The starting design was a 71-residue helical minibinder modelled against the ATP-binding protein of a Bacillus ABC transporter.

Target sequence: MLKVDGISKQYNKKTVVDNITFNVEKNRILGIIGPNGSGKTTTLQMITGIVNIEQGDCTYEDISLKKNPQKYKRKIAFIADDLNLYENLLGKEYVDFICKLWGAKNNYREKMRELAQMLNMVEQLDSFISTYSKGMKQKIAFIAALSHEPNLLILDEPFNGLDPETLINLKEFLIDYSRKGNSVIFSSHLLDTVEKICTDIIMIKDGKVVYESSVNQTNQKEFIEIEQLYNNLLNERG

Starting binder: MSEAEKELEELKKEIRDGAKDPDLDKEDTDKLVDKIFEFIDKYPELAAEIFNEAAESSSKYSDRFAKYLFI

Backbone model:
């Protein structure tokens, strides 16, 4: 279980994340929705430890990010919207580095090959990342993140710009990953991606949680109500 | 030995020495990772070798790598 407890961040006297609190249990997929600039990305970067938390803390199964950041970070993986890959690496070299960085088990290369087969990236493991399309760069980032077997996967705008087949495959993967006892957090500015796979939703506006609910993916009436609430939130002045 | 090879071996030694140093604080660790990224900006073809050296030597470098790579 992830516990996010009153986290805050300011940049140049402007509060960007303001006392955000929520939990994510095992087997849950949390969608964080809100407009661009609402604080979604900064919130994810604080939870991963990329951005320092000025107030509050995050704990994963009682491991504090502030007290034991290395042990905490071994339980999670983050895939940013704007990928920061080193293009002079072969795909497999990037995966090797990430897995070694996070202390992966000796069999991570088998996991890498399983994931590469599933994502149609087997041949690309031996190609330089400089030759990859944007979609291939995203796929190798997923392979690297998952090969060290995290229990919490955190994704910033993961569905943006994907072709339909890749989108379907990613959604199915996240559902299966969560059913194996893991947790997922992803951000989106589009509610339609949230309604199909999320078990829980939070809405963020101006660095604050303004709505939080568990959702039943089979209850279409509930999603219509959530969509109306989100559209009203987007149409509020200021 | 080329200039790149000399710089590589010197940096690899710094990484291994830092991994063995129980008194290396966070500031010095972060400076060493910063040197790694400066090195690969200068010699991008050697990135895989220096990254592997750092990751195999110690987990103490991982926090700064994660911040550079947003991982």
């Amino acid at each position: 279980m992830l516990k996010v407890d009153g986290i805050s961040k300011q940049y140049n006297k402007k509060t960007v994340v303001d006392n955000i609190t929520f939990n994510v249990e095992k087997n849950r997929i949390l969608g964080i929705i809100g407009p661009n600039g609402s604080g979604k990305t900064t919130t994810l970067q604080m939870i991963t430890g990329i951005v320092n938390i000025e107030q509050g803390d995050c704990t994963y199964e009682d491991i504090s990010l502030k007290k034991n950041p290395q042990k905490y970070k071994r339980k999670i993986a983050f895939i940013a919207d704007d990928l920061n890959l080193y293009e002079n690496l072969l795909g497999k070299e990037y995966v090797d580095f990430i897995c070694k960085l996070w202390g992966a088990k000796n069999n991570y290369r088998e996991k890498m090959r399983e994931l590469a087969q599933m994502l149609n990236m087997v041949e690309q493991l031996d190609s330089f990342i400089s030759t990859y399309s944007k979609g291939m760069k995203q796929k190798i980032a997923f392979i690297a993140a998952l090969s060290h077997e995290p229990n919490l996967l955190i994704l910033d705008e993961p569905f943006n710009g994907l072709d339909p087949e890749t989108l379907i495959n990613l959604k199915e993967f996240l559902i299966d990953y969560s059913r194996k006892g893991n947790s997922v957090i992803f951000s989106s500015h589009l509610l339609d991606t949230v309604e199909k796979i999320c078990t829980d939703i939070i809405m963020i506006k101006d660095g604050k949680v303004v709505y939080e609910s568990s959702v039943n993916q089979t209850n279409q009436k509930e999603f219509i109500e959530i969509e109306q609430l989100y559209n009203n939130l987007l149409n509020e002045r200021g | 030995m080329s200039e790149a090879e000399k710089e590589l071996e010197e940096l690899k030694k710094e990484i291994r020495d830092g991994a063995k140093d129980p008194d290396l604080d966070k500031e010095d660790t972060d400076k060493l990772v910063d040197k790694i990224f400066e090195f690969i900006d200068k010699y991008p073809e050697l990135a895989a070798e220096i990254f592997n050296e750092a990751a195999e030597s110690s987990s103490k470098y991982s926090d700064r790598f994660a911040k550079y790579l947003f991982i």

The binder's third and fourth helices laid Phe51, Ala55, Ser62, Phe65, Ala66 and Leu69 across a hydrophobic target patch centred on Phe97, Leu101 and Trp102. Its second helix reached the target's Tyr86 loop, and its tail rested on target Ile50. At the rim, binder Glu56 and Asp63 formed salt bridges with target Lys100 and Lys73, respectively.

All structures and binding effects here are computational estimates that experiments would have to confirm.

## Trial 1

Changing binder phenylalanine 65 to isoleucine and lysine 67 to tyrosine scored below the starting design. Phe65 had covered target Phe97 and Leu101, while Lys67 lay against target Ile50 and hydrogen-bonded to target Asn52. The variant could not be placed reliably, so the loss of either interaction remained only a possible cause.

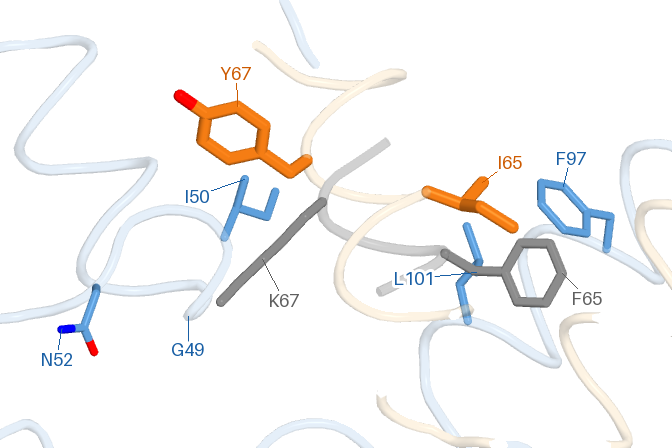
Phenylalanine 65 to isoleucine and lysine 67 to tyrosine by target Ile50, Asn52, Phe97 and Leu101, with old side chains gray, new ones orange and target residues blue. Only one of the repeated predictions is pictured each time, with dashes for its possible hydrogen bonds; some don't hold up in repeat predictions, and the text doesn't count them.

## Trial 2

Alanine 48 to threonine with leucine 69 to tyrosine was predicted to destabilize the complex greatly. Ala48 had touched target Glu93, and Leu69 target Phe97. No dependable binding mode emerged; tyrosine's ring and hydroxyl may have suited that greasy site poorly.

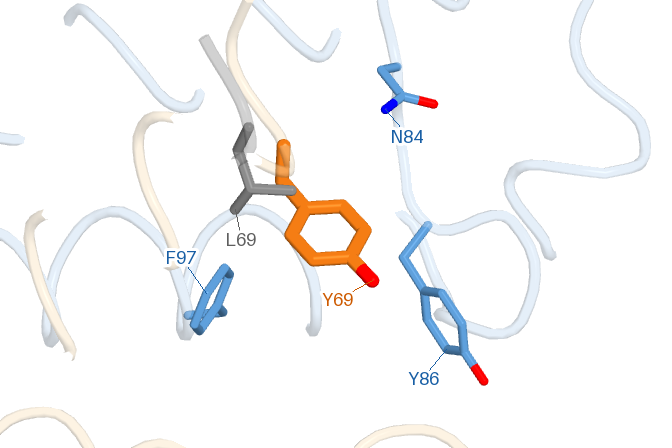
Leucine 69 to tyrosine by target Asn84, Tyr86 and Phe97.

## Trial 3

With alanine 66 to valine and leucine 69 to serine, the design scored far below the incumbent. Its placement was uncertain, but valine added bulk where Ala66 had met target Trp102, and serine offered little to cover target Phe97.

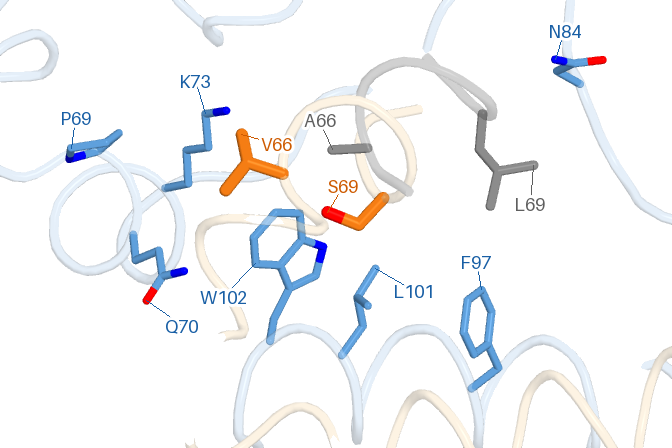
Alanine 66 to valine and leucine 69 to serine, overlaid on the earlier pose, by target Phe97 and Trp102.

## Trial 4

Alanine 48 to leucine and alanine 55 to phenylalanine together scored far below the incumbent. Ala55 had nestled against target Phe97 and Lys100, possibly leaving no room for a ring. Without a trustworthy pose, this could not be separated from the change beside target Glu93.

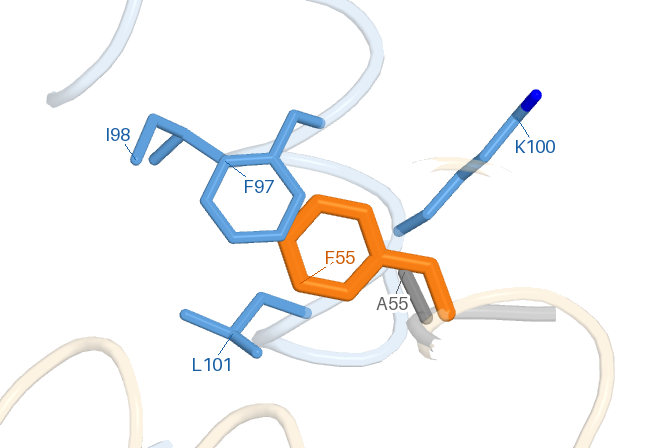
Alanine 55 to phenylalanine, overlaid on the earlier pose, by target Phe97, Lys100 and Leu101.

## Trial 5

Pairing phenylalanine 37 to asparagine with serine 62 to arginine was predicted to be strongly destabilizing. The changes removed a ring from beside target Tyr86 and put a long, charged side chain where serine had met target Leu101. Either could have contributed, and the new arrangement was unresolved.

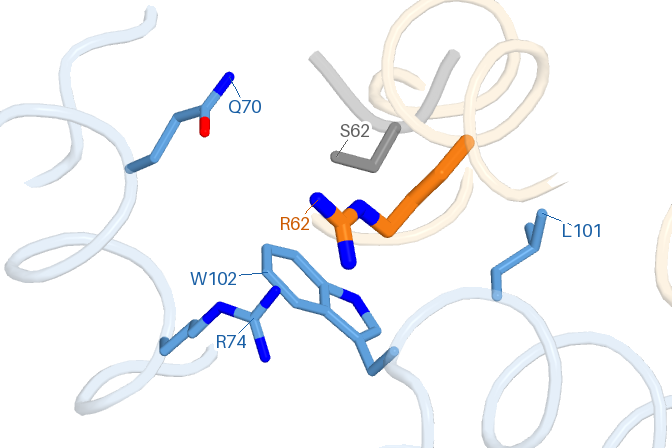
Serine 62 to arginine by target Arg74, Leu101 and Trp102.

## Trial 6

Lysine 60 to glutamine plus leucine 69 to isoleucine scored far below the incumbent. Lys60 had only grazed target Gln70, which cast more suspicion on position 69. Isoleucine branches nearer the backbone and may have fitted target Phe97 less well, though no firm pose supported this.

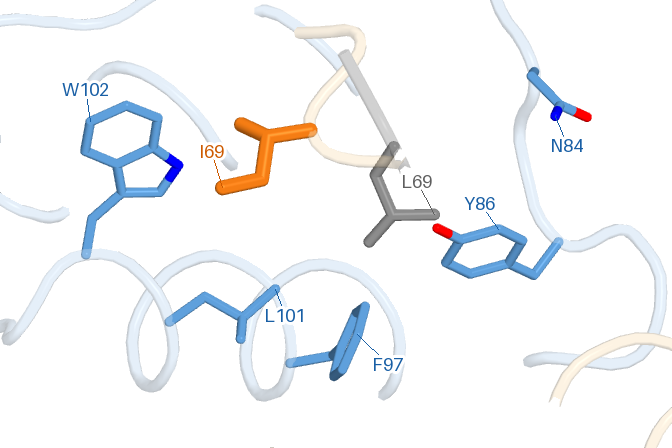
Leucine 69 to isoleucine by target Tyr86, Phe97 and Leu101.

## Trial 7

Changing phenylalanine 37 to leucine and alanine 66 to serine scored below the incumbent. The original residues had touched target Tyr86 and Trp102, respectively. The variant's pose was too uncertain to explain the decline.

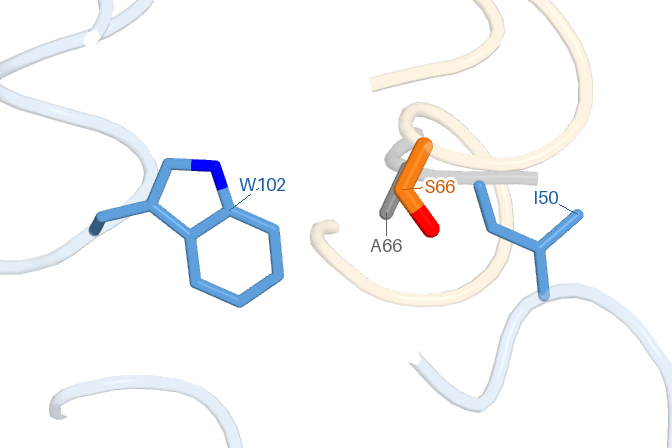
Alanine 66 to serine by target Ile50 and Trp102.

## Trial 8

Leucine 46 to phenylalanine with phenylalanine 70 to leucine was predicted to stabilize the complex, and this design became the incumbent. Binder Leu70 kept the contact with target Ile50 and added target Ala80, suggesting that a flexible aliphatic side chain fitted better than a ring. Position 46 had no consistent target contact before or after, although an indirect contribution remained possible.

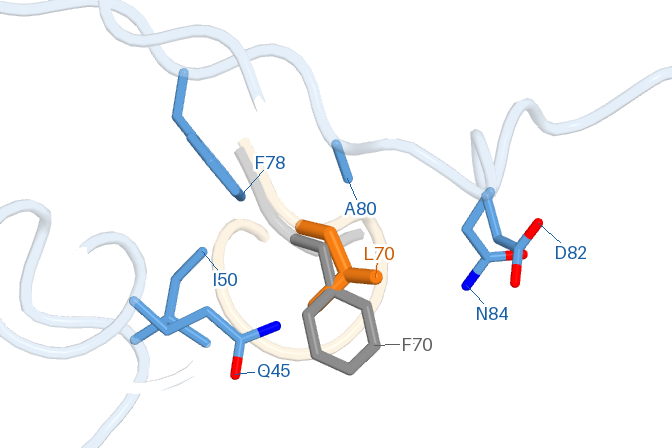
Phenylalanine 70 to leucine by target Ile50, Phe78 and Ala80.

## Trial 9

Glutamate 56 to phenylalanine and leucine 69 to lysine left the design scoring far below the new incumbent. One change removed the acid paired with target Lys100; the other introduced charge at the contact with target Phe97. Burying that charge would probably be costly, but the binder's position was unclear.

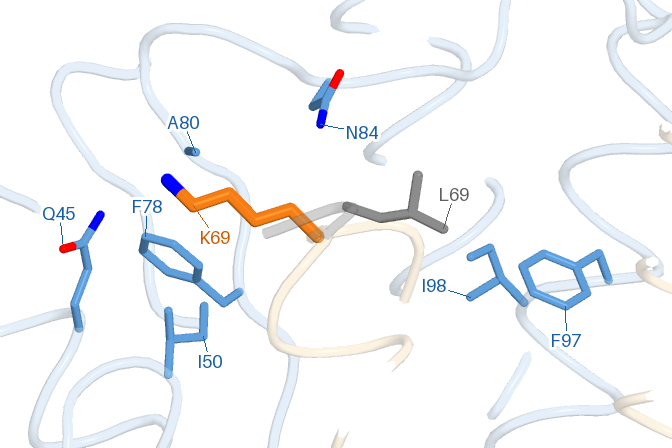
Leucine 69 to lysine, overlaid on the earlier pose, by target Phe78, Phe97 and Ile98.

## Trial 10

Alanine 48 to serine combined with serine 62 to leucine was predicted to destabilize the complex severely. In the incumbent, Ala48 touched target Glu93 and Ser62 sat against target Leu101 and Trp102. Leucine may have crowded the latter site despite its matching hydrophobicity; no reliable pose was found.

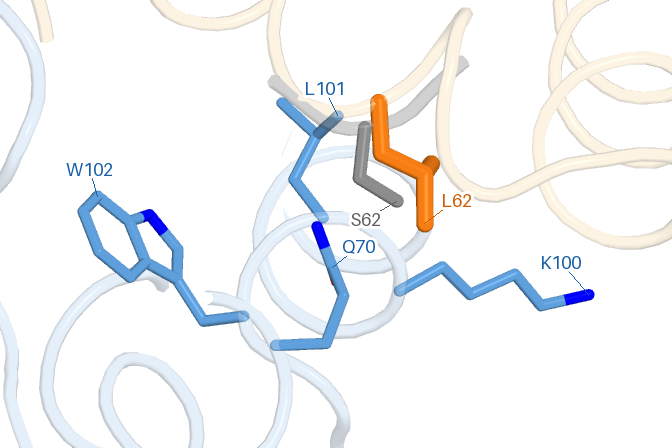
Serine 62 to leucine by target Leu101 and Trp102.

## Trial 11

Changing isoleucine 40 to methionine and isoleucine 71 to methionine scored far below the incumbent. Ile40 had lain against target Tyr86, sharing a backbone hydrogen bond with it, and Ile71 had touched target Ile98. The placement became doubtful, perhaps because methionine filled these sites less snugly.

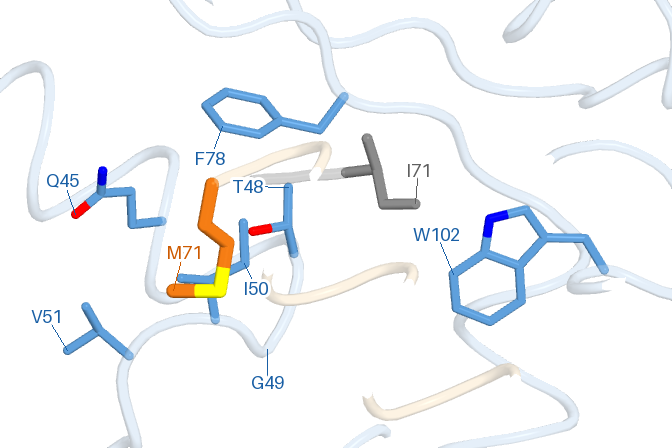
Isoleucine 71 to methionine, overlaid on the earlier pose, by target Ile50, Phe78 and Trp102.

## Trial 12

Alanine 66 to asparagine with tyrosine 68 to leucine scored about level with the incumbent and was not carried forward. Asn66 still touched target Trp102 and added a hydrogen bond to target Lys73. Leu68 retained the backbone hydrogen bond to target Asn84, which evidently did not need the tyrosine ring.

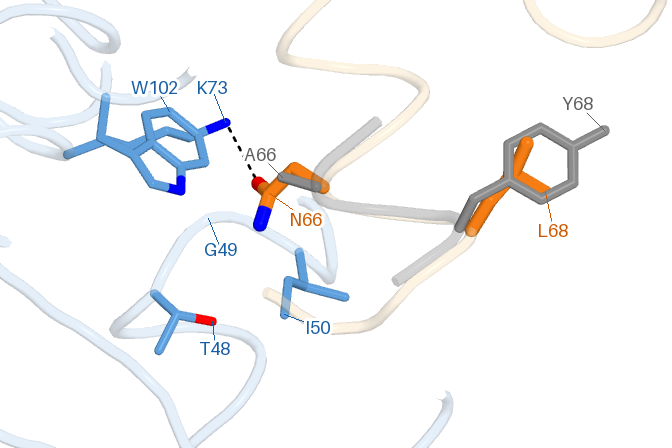
Alanine 66 to asparagine and tyrosine 68 to leucine by target Ile50, Lys73 and Trp102.

## Trial 13

The design with isoleucine 40 to tryptophan and leucine 69 to threonine scored far below the incumbent. Tryptophan added considerable bulk by target Tyr86, while threonine was shorter and more polar than the leucine on target Phe97. Both were plausible liabilities, but the model settled on no convincing arrangement.

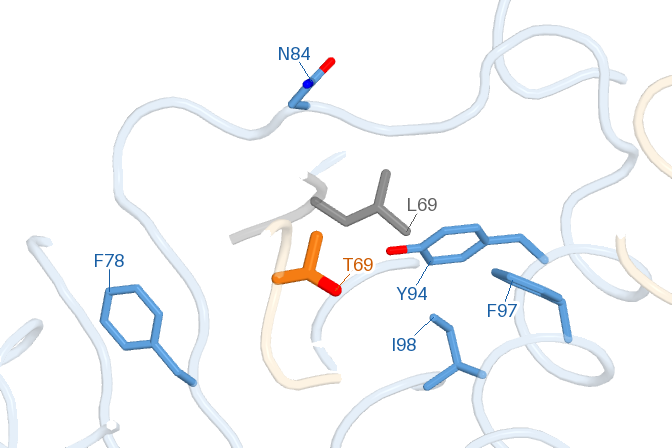
Leucine 69 to threonine by target Tyr94, Phe97 and Ile98.

## Trial 14

Phenylalanine 51 to leucine and serine 59 to aspartate scored above the incumbent, and both were kept. Leu51 gave up target Tyr86 but still met target Leu89 and Phe97. Ser59 had only brushed target Gln70 and Arg74, whereas Asp59 leaned on the glutamine, with a backbone hydrogen bond, and formed a salt bridge with the arginine. Binder Asn52 also gained a hydrogen bond to target Lys100. The charge pairing was a plausible source of the gain, though neither change was tested alone.

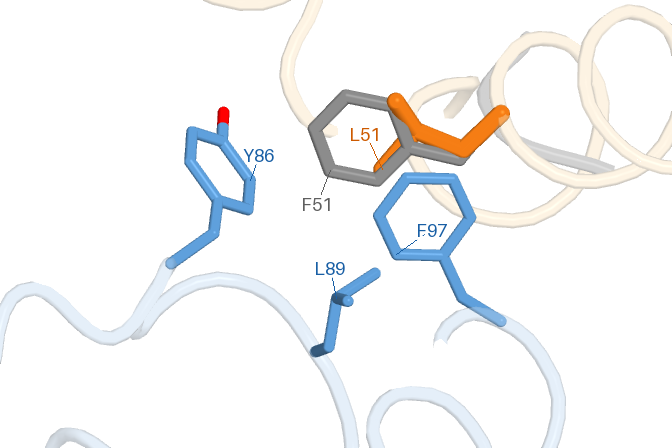
Phenylalanine 51 to leucine by target Tyr86, Leu89 and Phe97.

## Trial 15

A large destabilization was predicted for leucine 51 to glutamate with serine 62 to threonine. Glutamate brought charge to the nonpolar contact with target Leu89 and Phe97, and threonine added a branch beside target Leu101 and Trp102. The resulting geometry was too uncertain to tell which mattered.

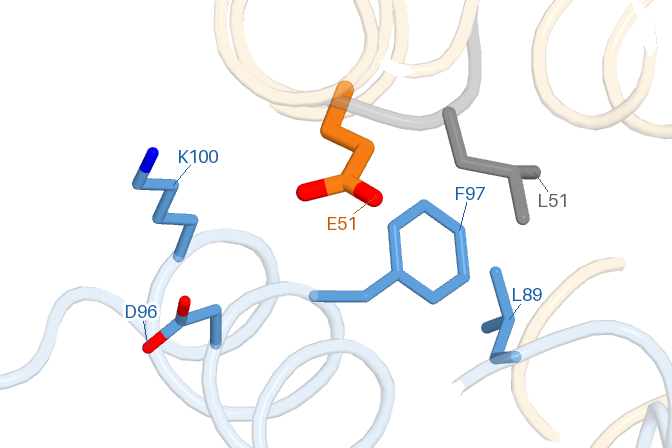
Leucine 51 to glutamate by target Leu89, Asp96 and Phe97.

## Trial 16

Alanine 48 to serine with glutamate 56 to aspartate scored far below the incumbent. Ser48 hydrogen-bonded to target Glu93, and Asp56 kept the salt bridge to target Lys100 but no longer lay against it. Binder Phe37 and Asp41 gained hydrogen bonds to the target's Tyr86 loop. However, binder Pro44 lost target Asn88, and binder Ala55 and Ser62 lost target Leu101. The extra polar bonds apparently did not make up for the looser packing.

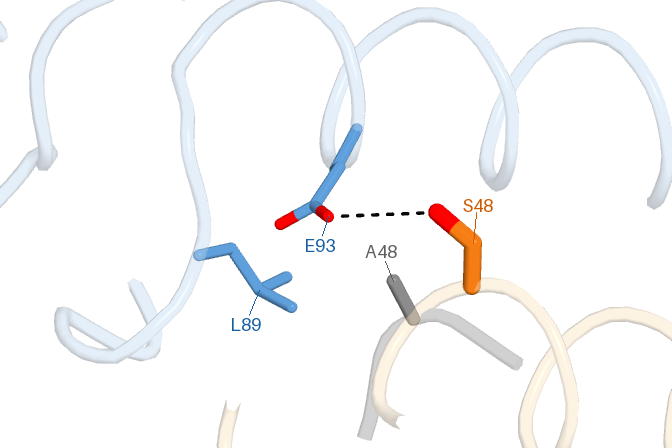
Alanine 48 to serine by target Leu89 and Glu93.

## Trial 17

Swapping leucine 70 to isoleucine and isoleucine 71 to leucine was predicted to destabilize the complex sharply. The tail had met target Ile50 and Ala80 through Leu70, and target Ile98 through Ile71. No credible pose remained, and since hydrophobicity was preserved, side-chain shape probably mattered.

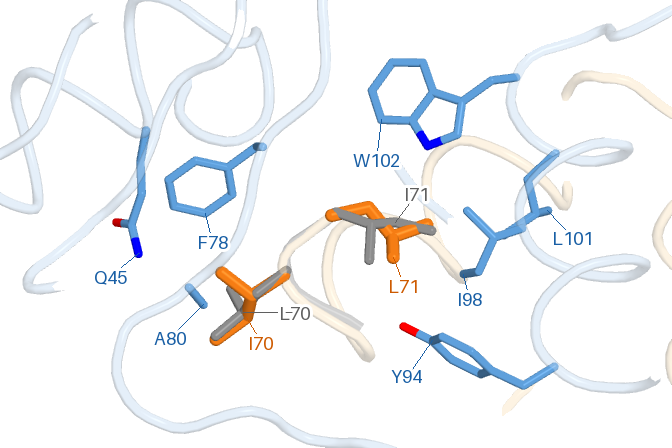
Leucine 70 to isoleucine and isoleucine 71 to leucine by target Phe78, Ala80 and Ile98.

## Trial 18

Alanine 48 to tyrosine with asparagine 52 to methionine scored above the incumbent and replaced it. Tyr48 kept the contact with target Glu93 and reached target Asp96, touching it and forming a hydrogen bond. Met52 gave up asparagine's hydrogen bond to target Lys100 but spread across target Asp96, Phe97 and Lys100. Binder Glu56 lost its salt bridge, so the broader packing seemed to outweigh the polar losses.

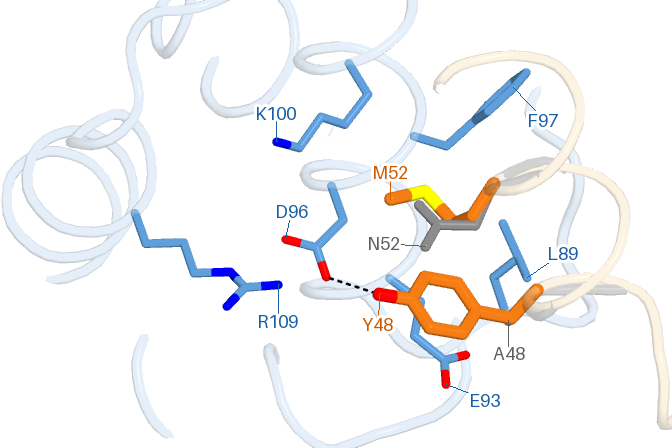
Alanine 48 to tyrosine and asparagine 52 to methionine by target Glu93, Asp96, Phe97 and Lys100.

## What the target favors

The best design came from trial 18. It carried Phe46, Tyr48, Leu51, Met52, Asp59 and Leu70, and scored far above the start, with a confidently modelled interface.

Final binder: MSEAEKELEELKKEIRDGAKDPDLDKEDTDKLVDKIFEFIDKYPEFAYEILMEAAESSDKYSDRFAKYLLI

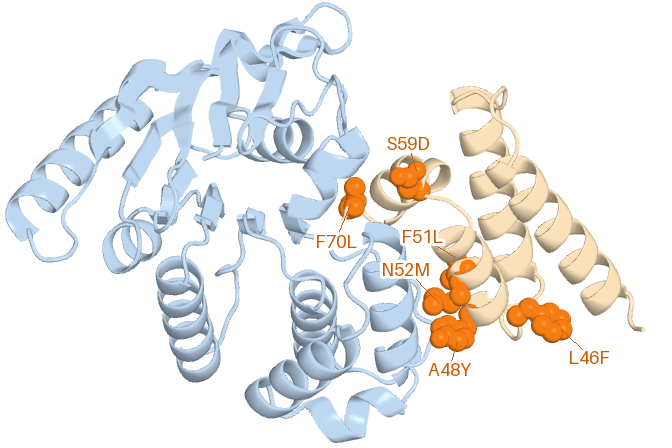
The final complex, with the target pale blue, the binder pale orange and side chains that differ from the start as orange spheres.

Because changes came in pairs, single-position preferences remained inferences. The predictions favored hydrophobic coverage of target Phe97, Leu101 and Trp102, using binder Leu51, Met52 and Phe65, with small residues at 55 and 62 and alanine or asparagine at 66. On the flanks, they favored binder Ile40 against target Tyr86 and binder Leu70 against target Ile50 and Ala80. At the rim, they favored acids at binder 59 and 63 facing target Arg74 and Lys73, and a tyrosine at binder 48 long enough to reach target Asp96.

The predictions argued against charge at binder 51, extra bulk at 55 or 62, and trading packing for hydrogen bonds. Every variant replacing binder Leu69 or Ile71 scored far below its incumbent, even with an isomer, although neither was among the final design's listed contacts, so both were best left alone.